The target is a T9SS type A sorting domain-containing protein from Chitinophagaceae, possibly a single domain of it.

Target sequence: MINEVLVNPDPFTNAFTLEINCNQNLHAIVRLINAEDRIVKLFSWYLLKGANITSIEDISSTVGGKCRLDVINQDGTLLHTIDVTQSN

Starting antibody Fv, numbered sequentially along each chain: VH: EVQLVESGGGVVQPGRSLRLSCAASGFTFSDSVMHWVRQAPGKGPEWVAVILLDNSNKHSADSVKGRFTISRDNSFNTLYLQMNSLGPEDTAVYYCARLLFPTRRDDDGGIRLFWGQGTLVTVSS VL: QSVLTQPPSVSGAPGQRVTISCTGSSSNIGAGWRVHWYQQLPGRAPKLLIFDNNKRASGVPDRFSGSKSGTSASLAITGLQTEDEAYYYCQSYGDTFETLVFGGGTKVTVL

Structure prediction before any mutation:
């Protein structure tokens, strides 16, 4: 389903490029949780087979640290989770 | 305990406005997608509007577009529905609802709603 | 008009099985969105009965069951009892989680 999830840059300051490589078309829900355990980005994305690329911008945090990026499918299954780091 | 308490319903004349409130407690409100849903007498529920994490990401059903505005105050854990130009077709019980997402891979629940108990709006001359 | 289609009514005698269909389309149930069912007693708010297609909410007897196939879902009540007389609604999502879709409701009558 999900072959690969890439974030650039990592660490990031307030934005990054998100790439999701998948082997089939699927409805995804992307969730970004900051180092304070707060959800700061949440959106739906219809992924096409192959590479899918978008920008995640305006990511605010009062502290830097480890963030979590989740990819959830439309039936609520958590397909993929990666840690990404936010610079102070 | 998770609670959603709607208020602001009542009897109003056609053409008037009304503002509904939904007080949230027992969860992190600012992390939650929120909906308004209404149910007219003798009918099934109808989706009214959604708001994501802030006031910049929201939209409403075609039946209320331009007349109803969903909004939120994350400082006061409160969801709102501003209803303008009300007509008899807007008579319904109005519910706020929190959309729940799974937190971990071992979460046995999917994407689902948690509902309040509703507030009645009657539009009548 | 409701987005999901349910029969307006079904009936059965005590002890019998009844089923309620919920027909959607390729843009909701057929796209893989899960189906939830609510029971609504007269004068009461809807109460969650089945979630995620086939999981019973807390306190719901095992004579209630749900299923989903293709663009449709079904609620079954076995061992029908007089207290099961109520309205039943299905619910799913539209193109994304940002749009809720509902059935028009089915009245279950116990004969």
């Amino acid at each position: 389903m999900i072959n690969e999830v890439l974030v650039n840059p990592d660490p990031f300051t307030n934005a990054f490029t998100l790439e999701i490589n998948c082997n089939q078309n699927l409805h995804a829900i992307v969730r970004l949780i900051n180092a304070e355990d707060r959800i700061v980005k949440l959106f739906s994305w219809y992924l096409l087979k192959g590479a899918n690329i978008t920008s995640i911008e305006d990511i605010s945090s009062t502290v830097g640290g480890k963030c979590r990026l989740d990819v959830i499918n439309q039936d609520g299954t958590l397909l993929h989770t990666i840690d990404v780091t936010q610079s102070n | 305990e998770v609670q959603l308490v709607e208020s602001g319903g009542g009897v109003v004349q056609p053409g008037r406005s009304l503002r509904l409130s939904c007080a949230a407690s027992g969860f992190t409100f600012s992390d939650s997608v929120m909906h308004w849903v209404r149910q007219a007498p003798g009918k099934g529920p109808e989706w009214v509007a959604v708001i994501l994490l802030d006031n910049s990401n929201k939209h409403s059903a075609d039946s209320v577009k331009g007349r109803f505005t969903i909004s939120r105050d994350n400082s006061f854990n409160t969801l709102y529905l501003q209803m303008n130009s009300l007509g008899p077709e807007d008579t319904a019980v109005y519910y706020c609802a929190r959309l729940l997402f799974p937190t971990r891979r071992d979460d046995d629940g999917g994407i689902r709603l948690f509902w309040g108990q509703g507030t009645l709006v009657t539009v009548s001359s | 008009q409701s987005v999901l289609t349910q029969p307006p009514s079904v009936s059965g005698a005590p002890g019998q099985r009844v089923t309620i269909s919920c027909t959607g389309s390729s843009s909701n149930i057929g796209a893989g969105w899960r189906v939830h069912w609510y029971q609504q007693l007269p004068g009461r708010a809807p109460k969650l009965l089945i979630f995620d297609n086939n999981k019973r909410a807390s306190g719901v007897p095992d004579r209630f069951s749900g299923s989903k196939s293709g663009t449709s879902a079904s609620l079954a009540i076995t061992g029908l009892q007089t207290e099961d007389e109520a309205y039943y609604y299905c619910q799913s999502y539209g193109d994304t989680f940002e749009t809720l879709v509902f059935g028009g409701g089915t009245k279950v009558t116990v004969l």

No experiments were used, so all structures and binding effects here are computational predictions.

Assuming the heavy-chain S30W + D31V variant were built, would it be predicted to beat the starting design? Probably not; it falls far short. In CDR-H1, S30 hydrogen-bonds to target R38, while D31 forms a salt bridge with R38 and a hydrogen bond to the target's I39 backbone. The variant cannot be placed reliably, but neither new side chain can replace that charge pairing, a plausible cause of the loss.

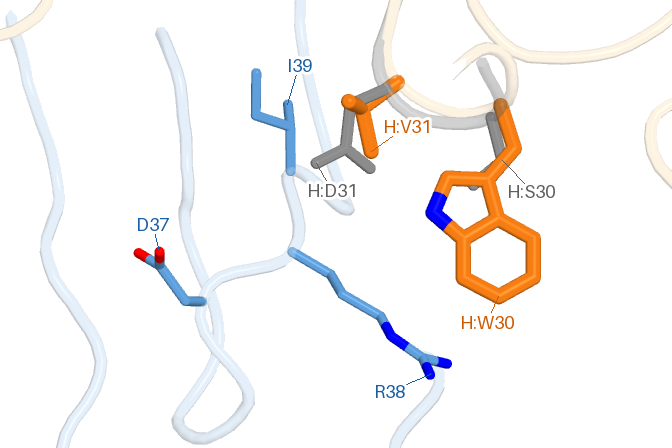
Heavy-chain S30W + D31V near target D37, R38 and I39, with old side chains gray, new ones orange and target residues blue. In every panel, a dashed line is a polar contact in that particular model; only those that persist from model to model count as bonds in the text.

If heavy-chain R105W were made, would you expect a stronger or weaker binder? Neither; it is predicted to be comparable. In CDR-H3, R105 hydrogen-bonds to the backbone of target L78 and L79, whereas tryptophan rests against L78. Nonpolar contact seems a fair trade for those bonds, and the starting design remains the current lead.

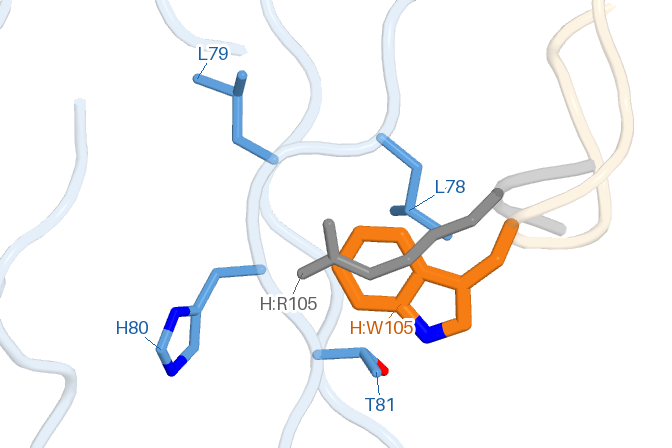
Heavy-chain R105W beside target L78, L79 and H80.

Is predicted binding gained or reduced with heavy-chain L53Q + light-chain G32P? Greatly reduced. L53, in CDR-H2, lies against the hydrophobic target residues I39 and L42, while G32, in CDR-L1, only grazes target Q74 and D75. No dependable bound structure emerges. Glutamine brings polarity to a greasy patch and proline restricts the loop, so either could be responsible.

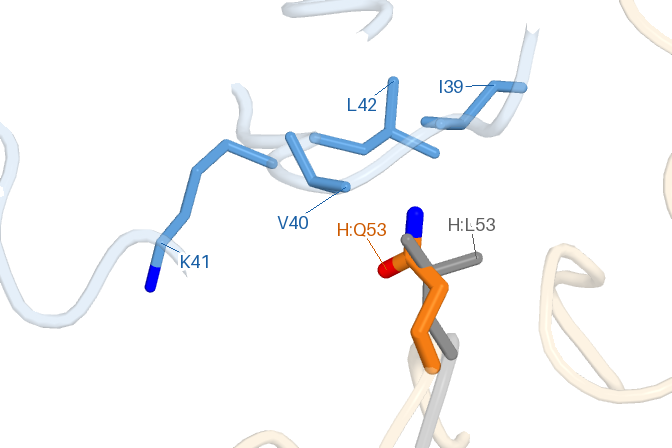
Heavy-chain L53Q with target I39, V40, K41 and L42.

Is heavy-chain D31W + R105V + I111Q expected to be deleterious to binding? Yes, severely. These mutations remove the carboxylate that pairs with target R38, the arginine that reaches the target's L78 and L79 backbone, and the CDR-H3 isoleucine that covers target G76. The variant's placement is uncertain and the blame cannot be divided, though losing D31 is again a suspect.

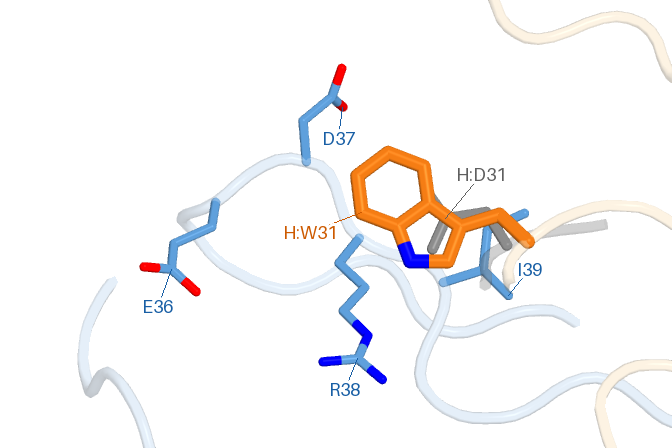
Heavy-chain D31W near target D37, R38 and I39.

What does heavy-chain L53T do to the predicted strength of the complex? It weakens it, leaving no trustworthy binding geometry. This step tests position 53 alone. Threonine is shorter and more polar than leucine, so it probably covers target I39 and L42 less well.

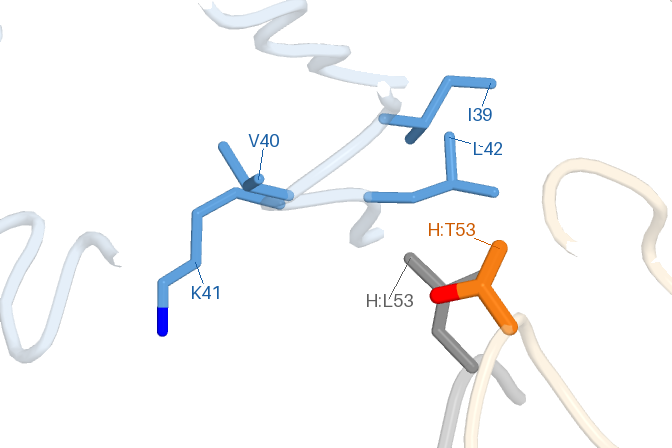
Heavy-chain L53T facing target I39 through L42.

Does heavy-chain V33G + L53W + light-chain T96I make the modelled association less stable? Yes, much less. In the current lead, V33 skims target L42, L53 meets I39 and L42, and T96 in CDR-L3 sits against target S44. The new contacts cannot be established. Tryptophan may be too bulky for the patch, and glycine may loosen CDR-H1, but neither is tested alone.

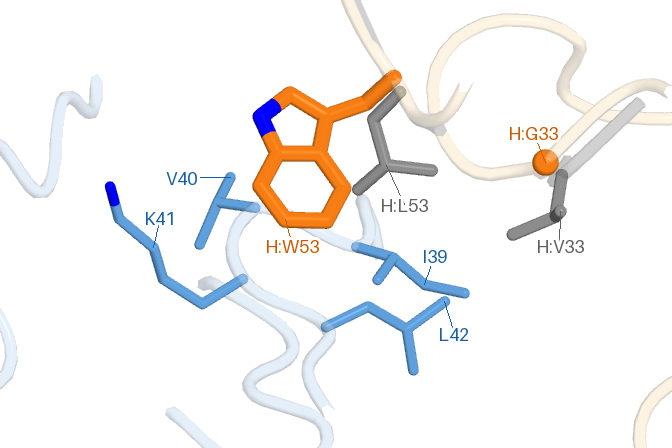
Heavy-chain V33G + L53W, laid onto the earlier design's pose, with target I39 through L42.

Would a heavy-chain T103Y variant be expected to outdo the current lead? Most likely, yes. The short CDR-H3 threonine hardly reaches target R31 and R68. Tyrosine hydrogen-bonds to target D37, and its backbone bonds to R68. Its longer reach and polar tip plausibly suit this charged area. T103Y is carried forward.

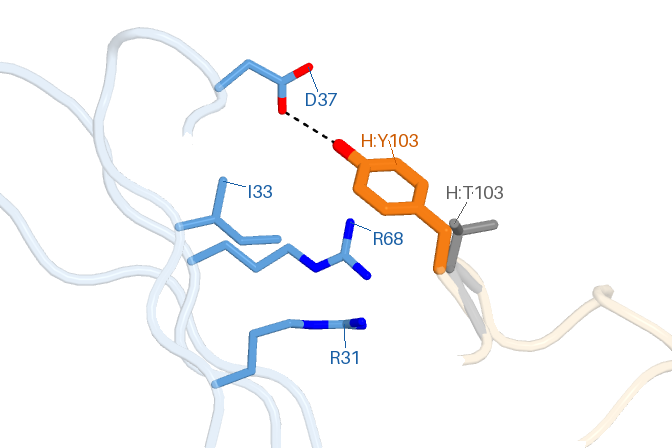
Heavy-chain T103Y among target R31, I33, D37 and R68.

With heavy-chain S30Y + light-chain T96L, is the predicted binder stronger or weaker? Weaker. Tyrosine leans on target R38 but gives up serine's hydrogen bond, and leucine keeps only slight contact with target S44. Heavy-chain D31 also loses its bond to the target's I39 backbone. The larger side chains appear to cost more than they supply.

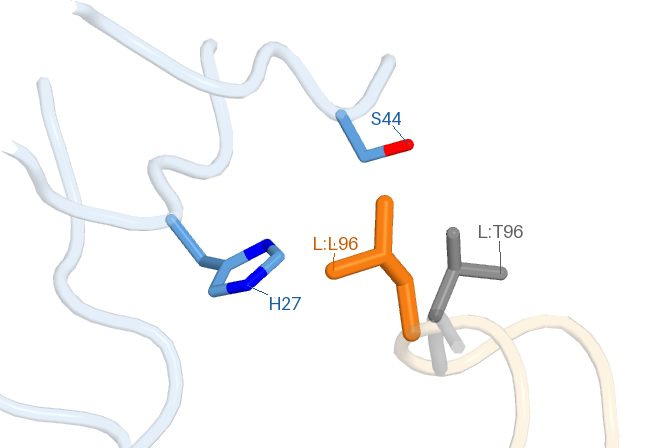
Light-chain T96L near target H27 and S44.

Is binding computed to rise or fall with heavy-chain D31R + light-chain T96V? It falls sharply, and the model settles on no clear arrangement. Arginine puts a positive charge where aspartate paired with target R38, which should be repulsive. Valine also removes the hydroxyl beside target S44. Charge reversal is the likelier cause, in keeping with the other D31 replacements, though it is not isolated.

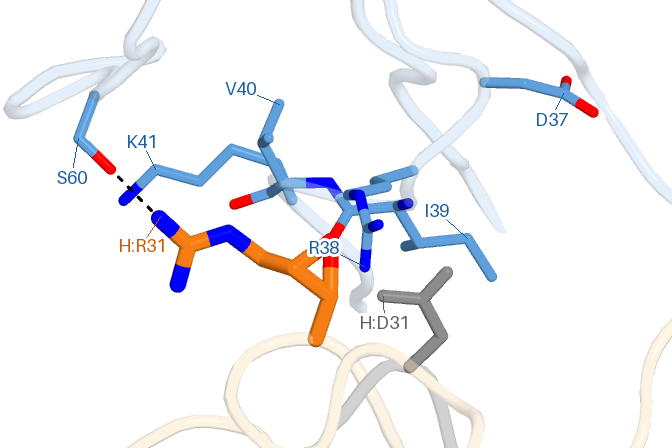
Heavy-chain D31R near target D37, R38 and I39.

Is heavy-chain T28W + F101L + R104A predicted to harm binding? No; it is advantageous. In CDR-H1, tryptophan keeps threonine's contact with target R38, offering a broad ring to the arginine. In CDR-H3, leucine retains target L42 but lets go of I29, and alanine removes a positive charge that lay close to target R68.

The light chain also engages further: W33 meets target H27, the D95 backbone hydrogen-bonds to H27, and E98 bonds to target S44. A small shift in seating may explain the gain, but no single mutation can claim it. All three join the current lead.

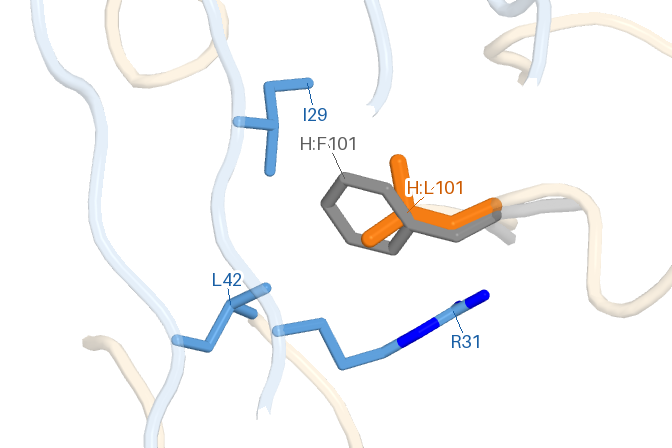
Heavy-chain F101L with target I29, R31 and L42.

How does heavy-chain L53F + G109S affect the modelled complex? It weakens it. Phenylalanine adds target K41 to the I39 and L42 contacts, while position 109 has no lasting contact in either form. Light-chain F97 gains target F43, but the bonds from light-chain D95 and E98 to target H27 and S44 disappear. The ring may be nudging the antibody out of its better seating.

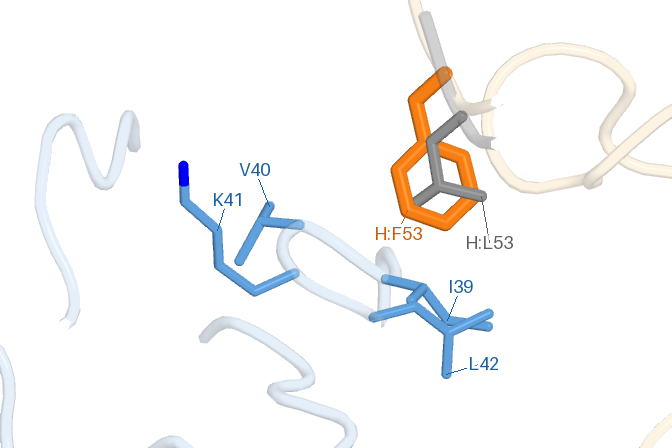
Heavy-chain L53F against target I39, K41 and L42.

Does heavy-chain L53Q + L101I lower the predicted stability of the association? Yes, it becomes less stable. Glutamine hydrogen-bonds to the target's I39 backbone but abandons leucine's nonpolar contact with I39 and L42. Isoleucine at 101 still touches L42, and light-chain E98 loses its bond to target S44. As with threonine, polarity at 53 looks like a poor exchange.

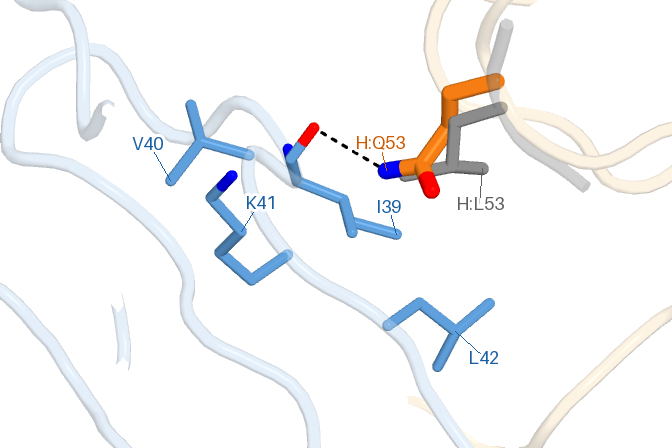
Heavy-chain L53Q beside target I39 through L42.

If built, would heavy-chain V33T + G110L + light-chain T96I be predicted to surpass the current lead? Probably not; it would trail by a wide margin. Threonine, like valine, only brushes target L42. Leucine at 110 makes fuller contact with target G76 than glycine did, while isoleucine at 96 draws back from target S44. These modest changes do not explain so large a drop, though CDR-H3 may need glycine's flexibility.

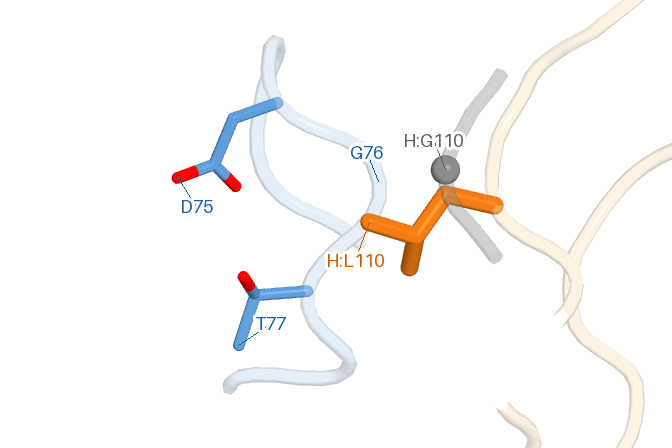
Heavy-chain G110L near target D75, G76 and T77.

Would you expect heavy-chain L99Q + L101F + P102G to bind more strongly or more weakly? Far more weakly. Position 99 stays away from the target, and phenylalanine regains target I29. However, P102 had fitted against target I72 and G76 with its backbone bonded to R31, and glycine keeps only a faint touch on G76.

Heavy-chain Y103 loses its backbone bond to target R68, and light-chain W33 and D95 release target H27, although light-chain R34 gains a bond to target T77. Proline may be holding CDR-H3 in shape.

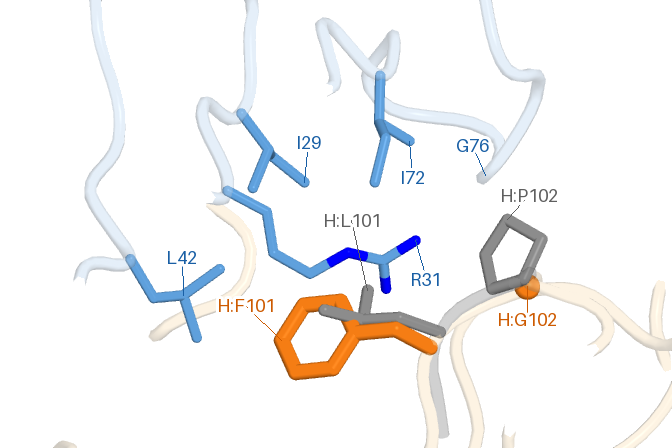
Heavy-chain L101F + P102G with target I29, R31, L42, I72 and G76.

Does the model show binding gained or lost with heavy-chain V33Y + L53H + light-chain T96V? Lost, by a large amount, with no convincing docked structure. Both heavy-chain positions face target L42, where two rings could crowd each other, and histidine is more polar than leucine. Valine also alters the contact with target S44, so the cause stays open.

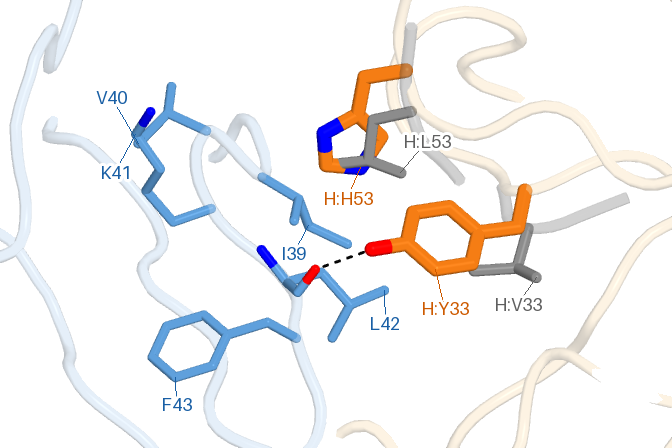
Heavy-chain V33Y + L53H near target I39 through F43.

Is heavy-chain P102I + A104G deleterious to predicted binding? Yes, strongly. Isoleucine loses proline's contact with target I72 and the backbone bond to R31. Glycine, replacing an alanine that grazed target L78, makes a backbone bond to G76.

Nearby, heavy-chain L101 moves from target L42 to I72, Y103 releases R68, and R105 leaves L78. Extra contact between heavy-chain L53 and target V40 and K41 does not compensate. Since both a smaller and a larger replacement accompany large losses, proline's rigid ring probably matters.

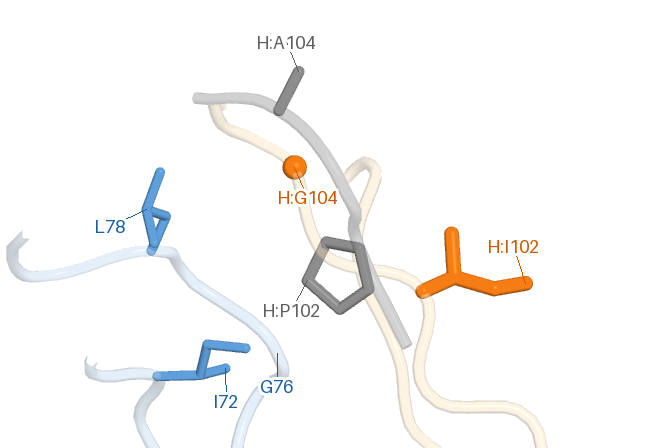
Heavy-chain P102I + A104G with target I72, G76 and L78.

What is heavy-chain Y103K + G109L expected to do to the strength of the complex? Nothing notable. Lysine only skims target R31 and R68, giving up tyrosine's backbone bond to R68, and position 109 still makes no steady contact. Heavy-chain L53 gains target K41 while R105 loses target L78. The contacts do not explain the tie, but tyrosine seems replaceable in this combination. The current lead keeps Y103 and G109.

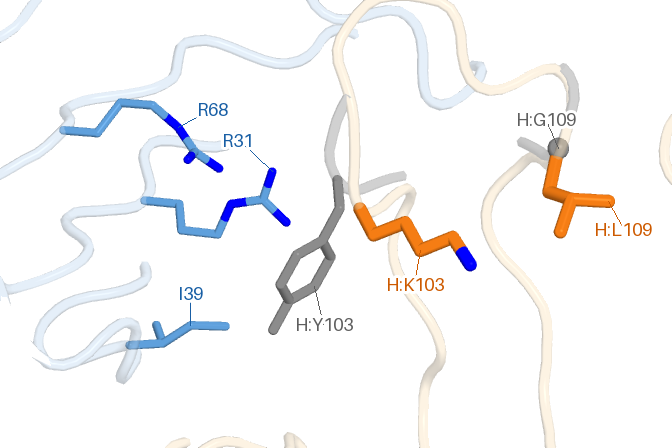
Heavy-chain Y103K + G109L with target R31, I39 and R68.

Does heavy-chain L53I + light-chain T96S destabilize the modelled association? No, it becomes more stable. Isoleucine keeps target I39 and L42 and extends across V40 and K41. Serine touches target S44 more lightly than threonine did, while heavy-chain D31 and L101 lose some close contact with target R38 and L42, respectively. A branched, nonpolar side chain may follow this stretch without a ring's bulk, though serine could also contribute. Both mutations are kept.

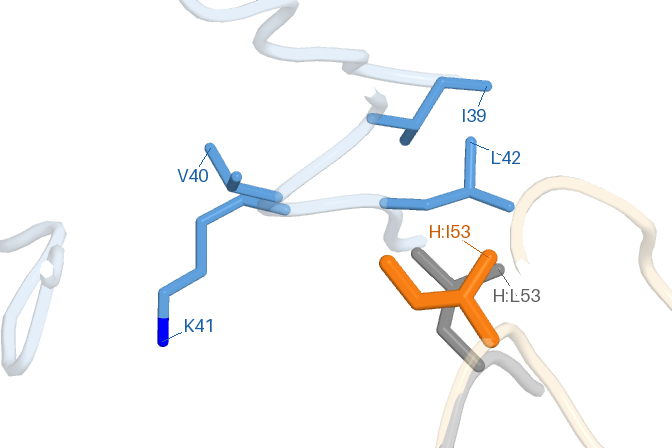
Heavy-chain L53I along target I39, V40, K41 and L42.

The best design overall carries heavy-chain T28W + L53I + F101L + T103Y + R104A and light-chain T96S. It is predicted to bind far better than the starting design, with moderate confidence in its interface.

Final sequence: VH: EVQLVESGGGVVQPGRSLRLSCAASGFWFSDSVMHWVRQAPGKGPEWVAVILIDNSNKHSADSVKGRFTISRDNSFNTLYLQMNSLGPEDTAVYYCARLLLPYARDDDGGIRLFWGQGTLVTVSS VL: QSVLTQPPSVSGAPGQRVTISCTGSSSNIGAGWRVHWYQQLPGRAPKLLIFDNNKRASGVPDRFSGSKSGTSASLAITGLQTEDEAYYYCQSYGDSFETLVFGGGTKVTVL

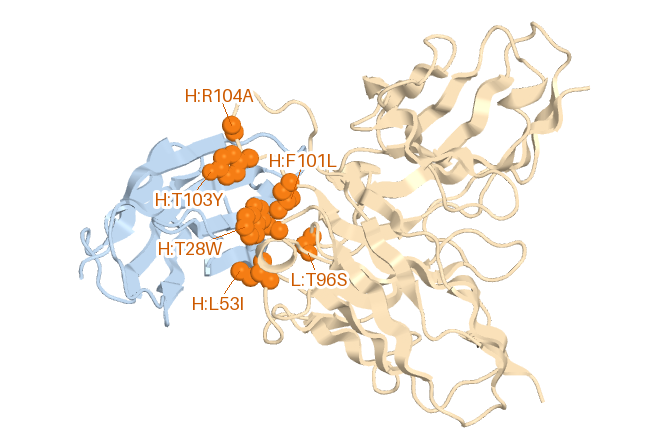
The whole final complex, with the target pale blue, the binder pale orange and side chains that differ from the start as orange spheres.

The predictions favor an acidic heavy-chain D31 paired with target R38, with W28 alongside and a small, polar S30 retained. Along target I39 to L42, they favor a medium-sized aliphatic residue at heavy-chain 53. In CDR-H3, they favor a rigid P102 against target I72 and G76, flanked by L101 near target I29 and Y103 reaching D37 and R68. Positions 103 and 105 show some tolerance for other long side chains.

On the light chain, the favored design places aromatic W33 against target H27 and Q74, pairs basic R34 with target D75, and sets aromatic F97 against target I29, F43 and S44. D95 and E98 add hydrogen bonds to target H27 and S44, although none of these five positions was itself mutated.

The predictions disfavor replacing heavy-chain D31 or P102, putting polar or aromatic residues at heavy-chain 53, and putting hydrophobic residues at light-chain 96. Most of that evidence comes from combined mutations, so it speaks more firmly about the combinations than about any one position.